# Reading a minibinder interface, substitution by substitution

The surface this 68-residue minibinder covers belongs to a gammaproteobacterial thiol:disulfide interchange protein. It combines a loop near the target's N terminus with strands and loops from further along the chain.

Target: MKKSLFIFALLMNFQTDVLSDENNYLFKQEKILPANEVFVISTKNENNKIYVEWRIRENYYLYFDSIKIQNKKEPIRYKILESSVYETEDEYFGKTKIYKDYLKIVFNDNYDESDHAIFYQGCAEQGFCYPIQKYIL

Starting binder: QLNFNFYYEGVEEIIIIRKGNRVSIKFIGTEQDIEIFPRRPLTEEEFEELVRRIKEIYPDVPVTVIEQ

All structures and all changes in binding are computed, not measured. Each variant is compared with the baseline, the best design so far, and substitutions are always in the binder.

## F37H

Problem: True or false: F37H changes predicted binding very little.

Solution: False; it deteriorates sharply. In the binder's third strand, His37 keeps the backbone pairing with target Cys129 and adds a hydrogen bond there, but loses phenylalanine's packing on target Tyr130. A smaller, polar ring probably covers this surface poorly.

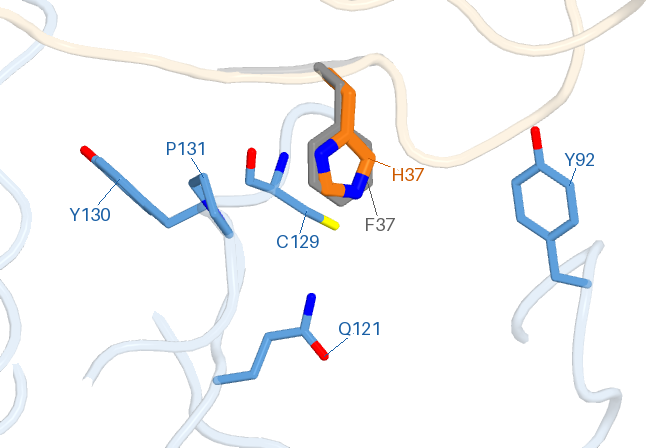
F37H beside target Cys129 and Tyr130, with the old side chain gray, the new orange and target residues blue. Each close-up shows one of several predicted models, with close polar atoms joined by dashes; some don't hold up in repeat predictions, and the text doesn't count them.

## E35Q

Problem: Consider E35Q. Does it raise, lower or preserve predicted binding?

Solution: It lowers it greatly. Both third-strand side chains rest against target Pro131, so contacts do not explain the loss. The negative charge may matter.

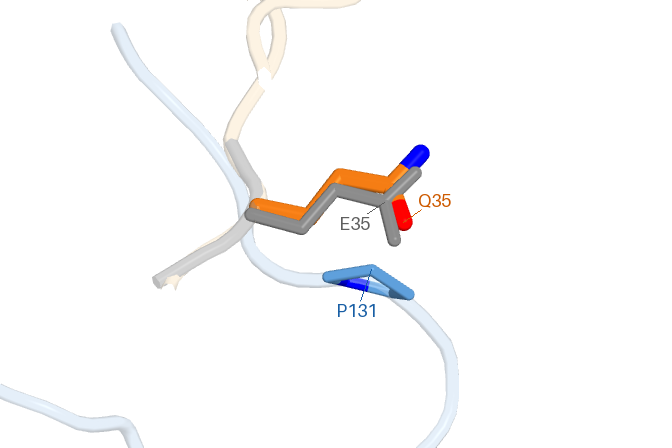
E35Q beside target Pro131.

## F4L/R22Q/Q32S/R39V

Problem: Is F4L/R22Q/Q32S/R39V predicted to bind better, worse or the same?

Solution: Worse. The binder shifts, Ser32 loses target Pro34, and Val39 meets target Asp90 but cannot reproduce arginine's hydrogen bond to target Tyr61. Leu4 and Gln22 make no lasting contact. No substitution can be blamed individually.

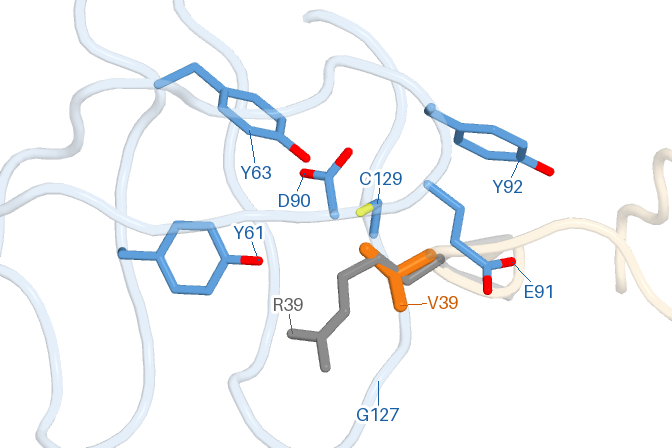
R39V with target Tyr61, Asp90, Gly127 and Cys129.

## Q32L/I34M/I36W/F37H

Problem: For predicted binding, is Q32L/I34M/I36W/F37H an upgrade or a downgrade?

Solution: A large downgrade. The original residues line target Ile32, Pro34 and Phe128 through Tyr130. The variant cannot be placed reliably, so its contacts are unknown, though F37H is already costly alone.

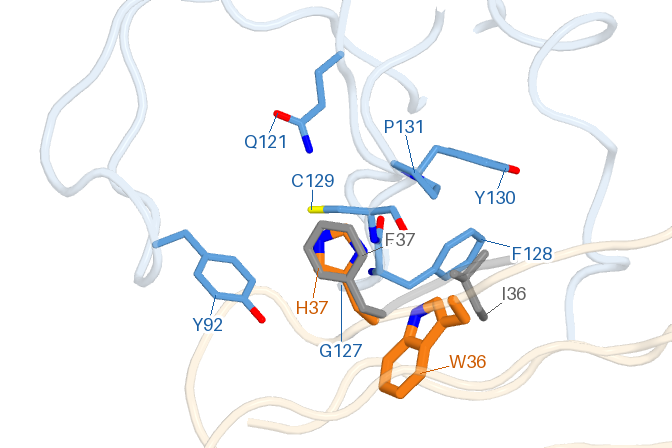
F37H and I36W laid onto the earlier pose, near target Phe128, Cys129 and Tyr130.

## F4Y/Y7K/R39K/R53Q

Problem: Would F4Y/Y7K/R39K/R53Q disrupt predicted binding?

Solution: No, it greatly enhances it, and this becomes the baseline. The binder repositions: Tyr4 reaches target Phe128, Lys7 makes a backbone hydrogen bond with target Lys31, and Asn5 pairs with the backbone of target Ile32. Lys39 retains the bond to target Tyr61 and adds contact with target Asp90, a plausible charge match. Helical Gln53 stays off the interface. The credit belongs to the group.

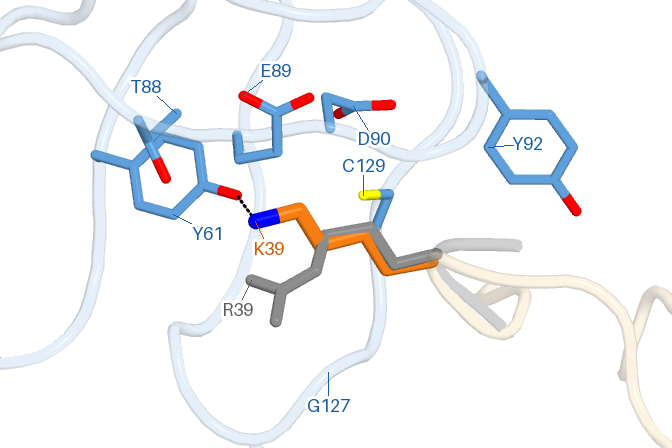
R39K with target Tyr61, Asp90, Gly127 and Cys129.

## Y4F/Y8F/Q32E/P41M

Problem: True or false: Y4F/Y8F/Q32E/P41M leaves predicted binding nearly unchanged.

Solution: False; it falls steeply. Phe4 leaves target Phe128, and Phe8 loses tyrosine's hydrogen bond to the backbone of target Ile32. Glu32 only grazes the target, while Met41 trades packing for a backbone bond to target Glu91. The missing hydroxyls may contribute, but the whole binder also moves.

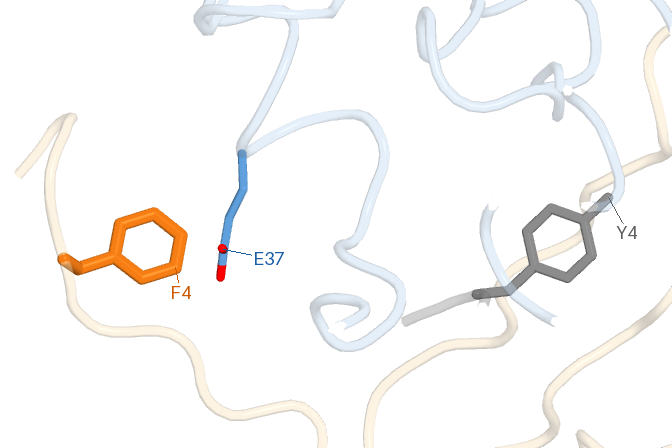
Y4F near target Glu37, with the old binder laid onto the new pose.

## I34L

Problem: Does I34L raise, lower or preserve predicted binding?

Solution: It lowers it greatly. This third-strand side chain swaps target Pro34 for target Tyr130, and binder Asn5 and Phe6 lose their hold on target Ile32. Moving the branch point apparently spoils the fit.

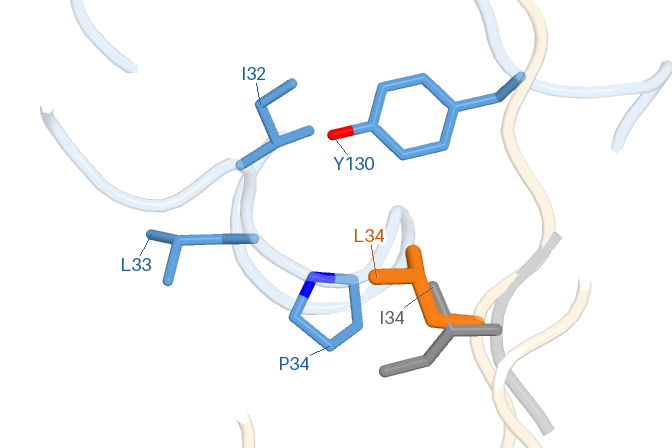
I34L with target Ile32, Leu33, Pro34 and Tyr130.

## F6L

Problem: Is F6L better, worse or the same for predicted binding?

Solution: About the same, so the baseline stays. Leucine reaches target Ile32 and Phe128 just as phenylalanine does, suggesting that this loop position needs no ring.

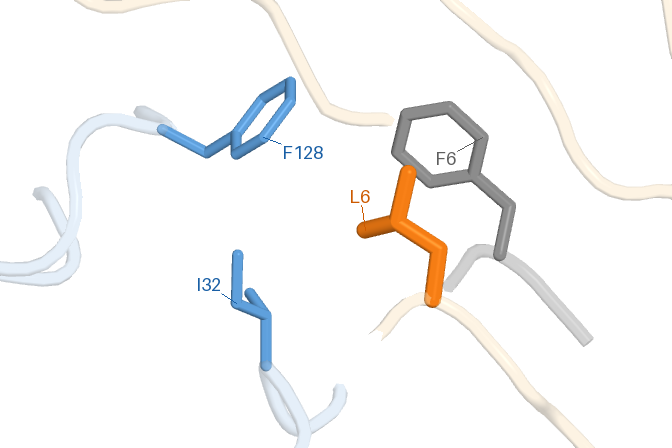
F6L with target Ile32 and Phe128.

## Y4L

Problem: Is Y4L a predicted upgrade or downgrade?

Solution: A downgrade. Leu4 still touches target Phe128, but neighboring Asn5 loses its backbone pairing with target Ile32. Tyrosine may position the binder's N-terminal loop better.

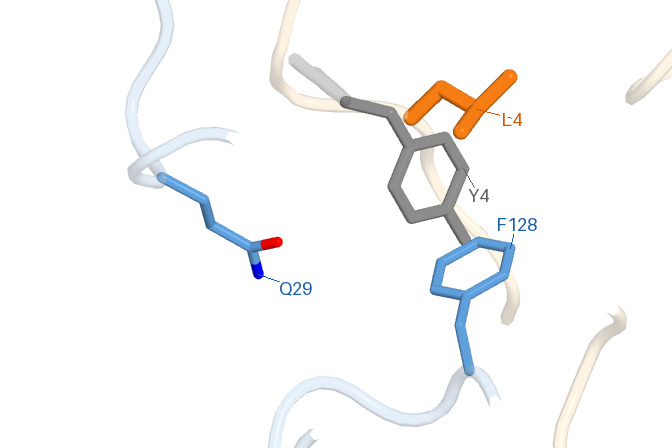
Y4L with target Gln29 and Phe128.

## F37I

Problem: Would F37I disrupt predicted binding?

Solution: Yes, severely. Ile37 keeps the backbone bond to target Cys129 but loses packing on target Cys129, Tyr130 and Pro131, and the binder shifts. Taken with F37H, this suggests the site wants a broad, nonpolar ring.

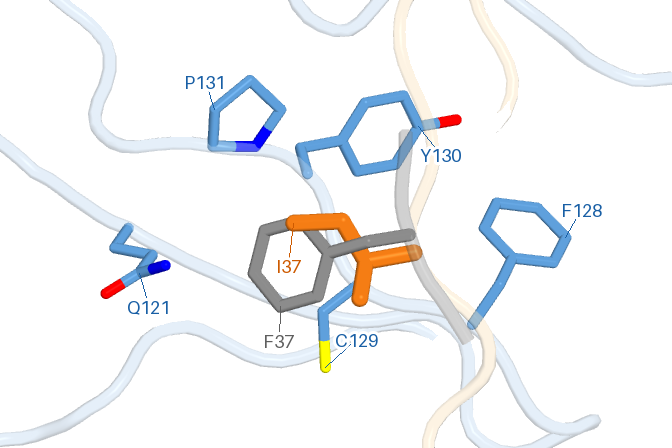
F37I with target Cys129, Tyr130 and Pro131.

## K7Q

Problem: True or false: K7Q changes predicted binding very little.

Solution: True, and Lys7 stays. Either loop residue bonds to target Lys31 through its own backbone, which probably makes the side chain secondary.

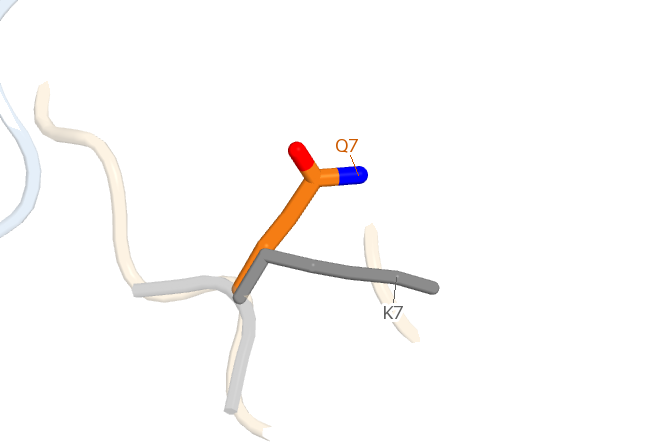
K7Q, with no target residue close enough to draw.

## G29A

Problem: Consider G29A. Does predicted binding rise, fall or hold?

Solution: It rises, and Ala29 joins the baseline. Neither residue holds a target contact. Elsewhere, Tyr4 and Asn5 gain hydrogen bonds to the backbones of target Gly127 and Gln29 respectively, while Phe6 loses packing and Lys7 its bond to target Lys31. Alanine may act indirectly by stiffening the binder's second strand.

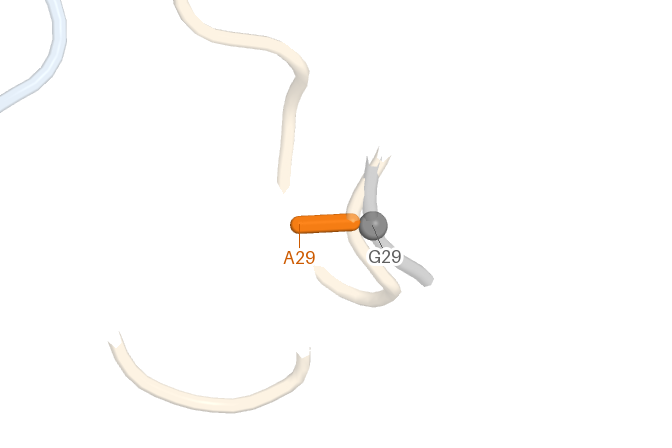
G29A, with the old binder laid onto the new pose and no target residue close enough to draw.

## I36V/K39Y/P41I/E49Y

Problem: Is I36V/K39Y/P41I/E49Y expected to bind better, worse or the same?

Solution: Much worse. Tyr39 gives up the positive charge near target Asp90 and the hydrogen bond to target Tyr61. Val36 retains its packing, Ile41 gains a backbone bond to target Glu91, and helical Tyr49 only brushes the target. Losing lysine is a plausible cause, but is not isolated.

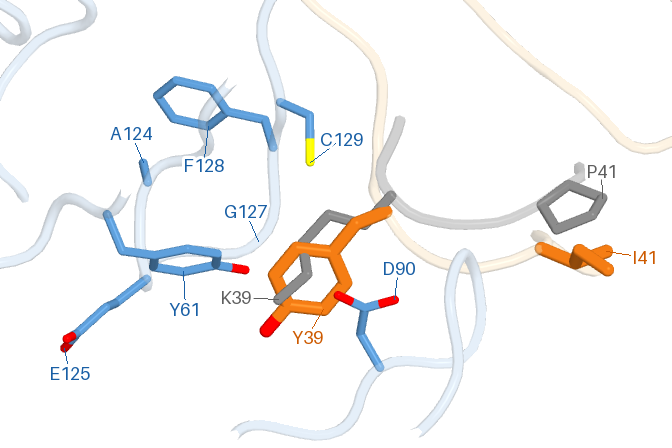
K39Y and P41I with target Tyr61, Asp90, Gly127 and Cys129.

## Y4V/F6T/F37Y/P38A

Problem: For modelled binding, is Y4V/F6T/F37Y/P38A an upgrade or a downgrade?

Solution: A large downgrade. The binder moves, Val4 loses target Gly127 and Phe128, and Thr6 sits clear. Tyr37 gains a hydrogen bond to target Gln121 but leaves target Pro131, while Ala38 remains peripheral. The loosened N-terminal loop may be responsible, so F37Y alone cannot be judged.

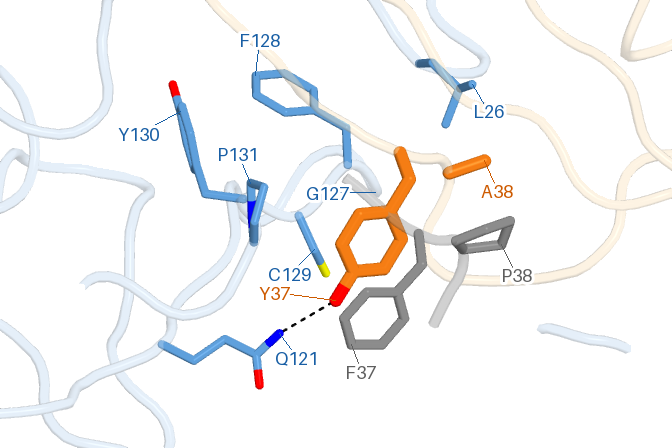
F37Y and P38A with target Gln121, Cys129, Tyr130 and Pro131.

## I34L with Ala29 present

Problem: Would I34L disrupt predicted binding on this baseline?

Solution: Yes, binding weakens in the model. Leu34 again turns to target Tyr130, abandoning target Leu33 and Pro34, and binder Tyr8 loses target Ile32. Isoleucine's shape seems to suit this loop better.

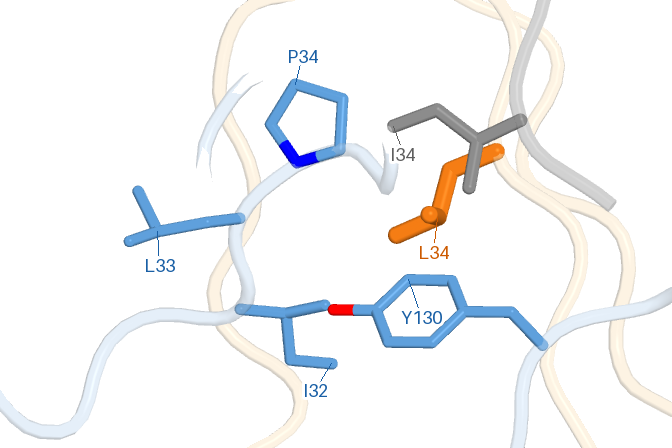
I34L with target Ile32, Leu33, Pro34 and Tyr130.

## Y8P/E9R/R22A/Q32K

Problem: True or false: Y8P/E9R/R22A/Q32K hardly affects predicted binding.

Solution: False; it deteriorates sharply. Pro8 loses tyrosine's packing on target Ile32 and Pro34, Ala22 no longer reaches target Tyr92, and Lys32 loses the hydrogen bond to target Asn36. Arg9 makes no stable contact, and the binder shifts. These losses cannot be weighed separately.

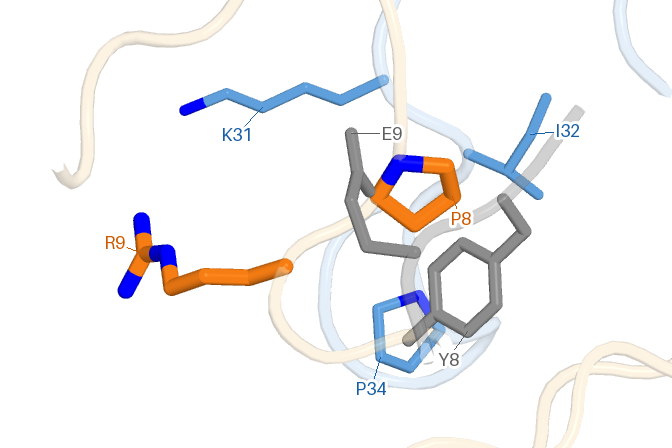
Y8P and E9R with target Lys31, Ile32 and Pro34.

## P38L

Problem: Does P38L raise, lower or preserve predicted binding?

Solution: It raises it, and Leu38 is carried forward. Both residues merely skim target Gly127 and Phe128, and binder Tyr4 even loses a hydrogen bond, so contacts do not explain the gain. Removing proline may let the third strand adopt a better shape.

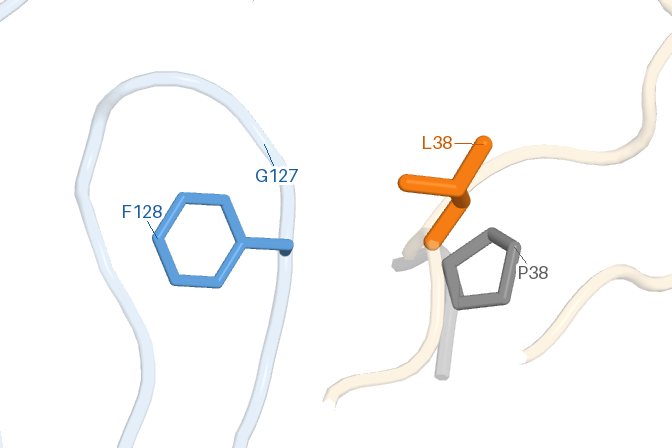
P38L beside target Gly127 and Phe128.

## N5Q

Problem: Is N5Q predicted to be better, worse or the same?

Solution: Worse. Asn5 lies along target Gln29 through Lys31 and hydrogen-bonds to the backbones of target Gln29 and Ile32. Gln5 keeps none of this, and the binder moves. The extra methylene probably puts the amide out of register.

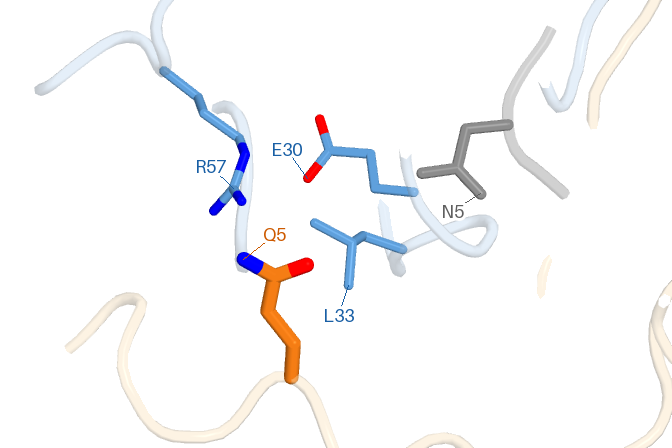
N5Q near target Glu30 and Leu33, with the old binder laid onto the new pose.

## F27V

Problem: Is F27V an expected upgrade or downgrade?

Solution: A downgrade. Val27, in the second strand, still touches target Ile32, but the binder shifts and Asn5 loses its bond to target Gln29. Phenylalanine's bulk may brace the interface.

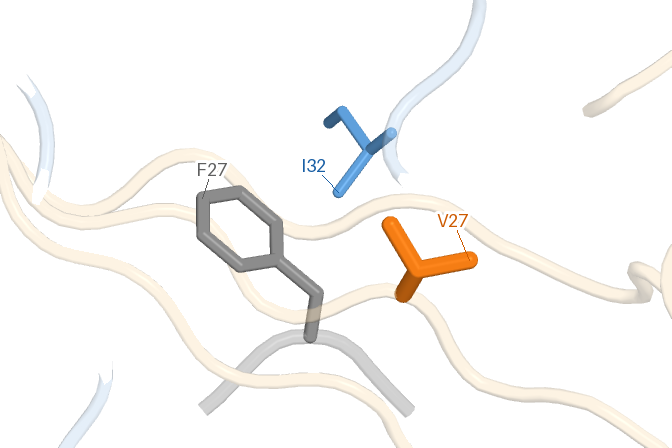
F27V beside target Ile32.

## What this target wants

The best design carries F4Y/Y7K/G29A/P38L/R39K/R53Q. It is predicted to bind far better than the starting binder, with a confidently modelled interface.

Final binder: QLNYNFKYEGVEEIIIIRKGNRVSIKFIATEQDIEIFLKRPLTEEEFEELVRQIKEIYPDVPVTVIEQ

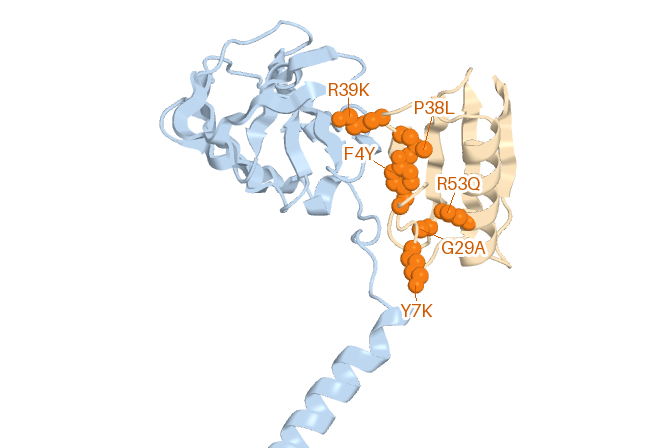
The final complex, with the target pale blue, the binder pale orange and side chains that differ from the start as orange spheres.

The predictions favor gripping two stretches of the target. Against target Gln29 through Pro34, they favor the binder's short amide Asn5, bulky Phe27 and beta-branched Ile34, accompanied by aromatic Tyr8. Along target Gly127 through Pro131, they favor Tyr4, acidic Glu35 and a nonpolar ring at Phe37, whose backbone pairs with target Cys129. Hydrophobic Ile36 also packs here. Binder Lys39 bonds to target Tyr61 and forms a salt bridge with target Asp90, although its contribution is never isolated.

Alanine at binder position 29 and leucine at 38 are favored, probably for structural reasons, while position 6 tolerates leucine and position 7 glutamine. The predictions argue against histidine or isoleucine at 37, leucine at 4 or 34, valine at 27, and even the conservative-looking glutamine at 5 or 35.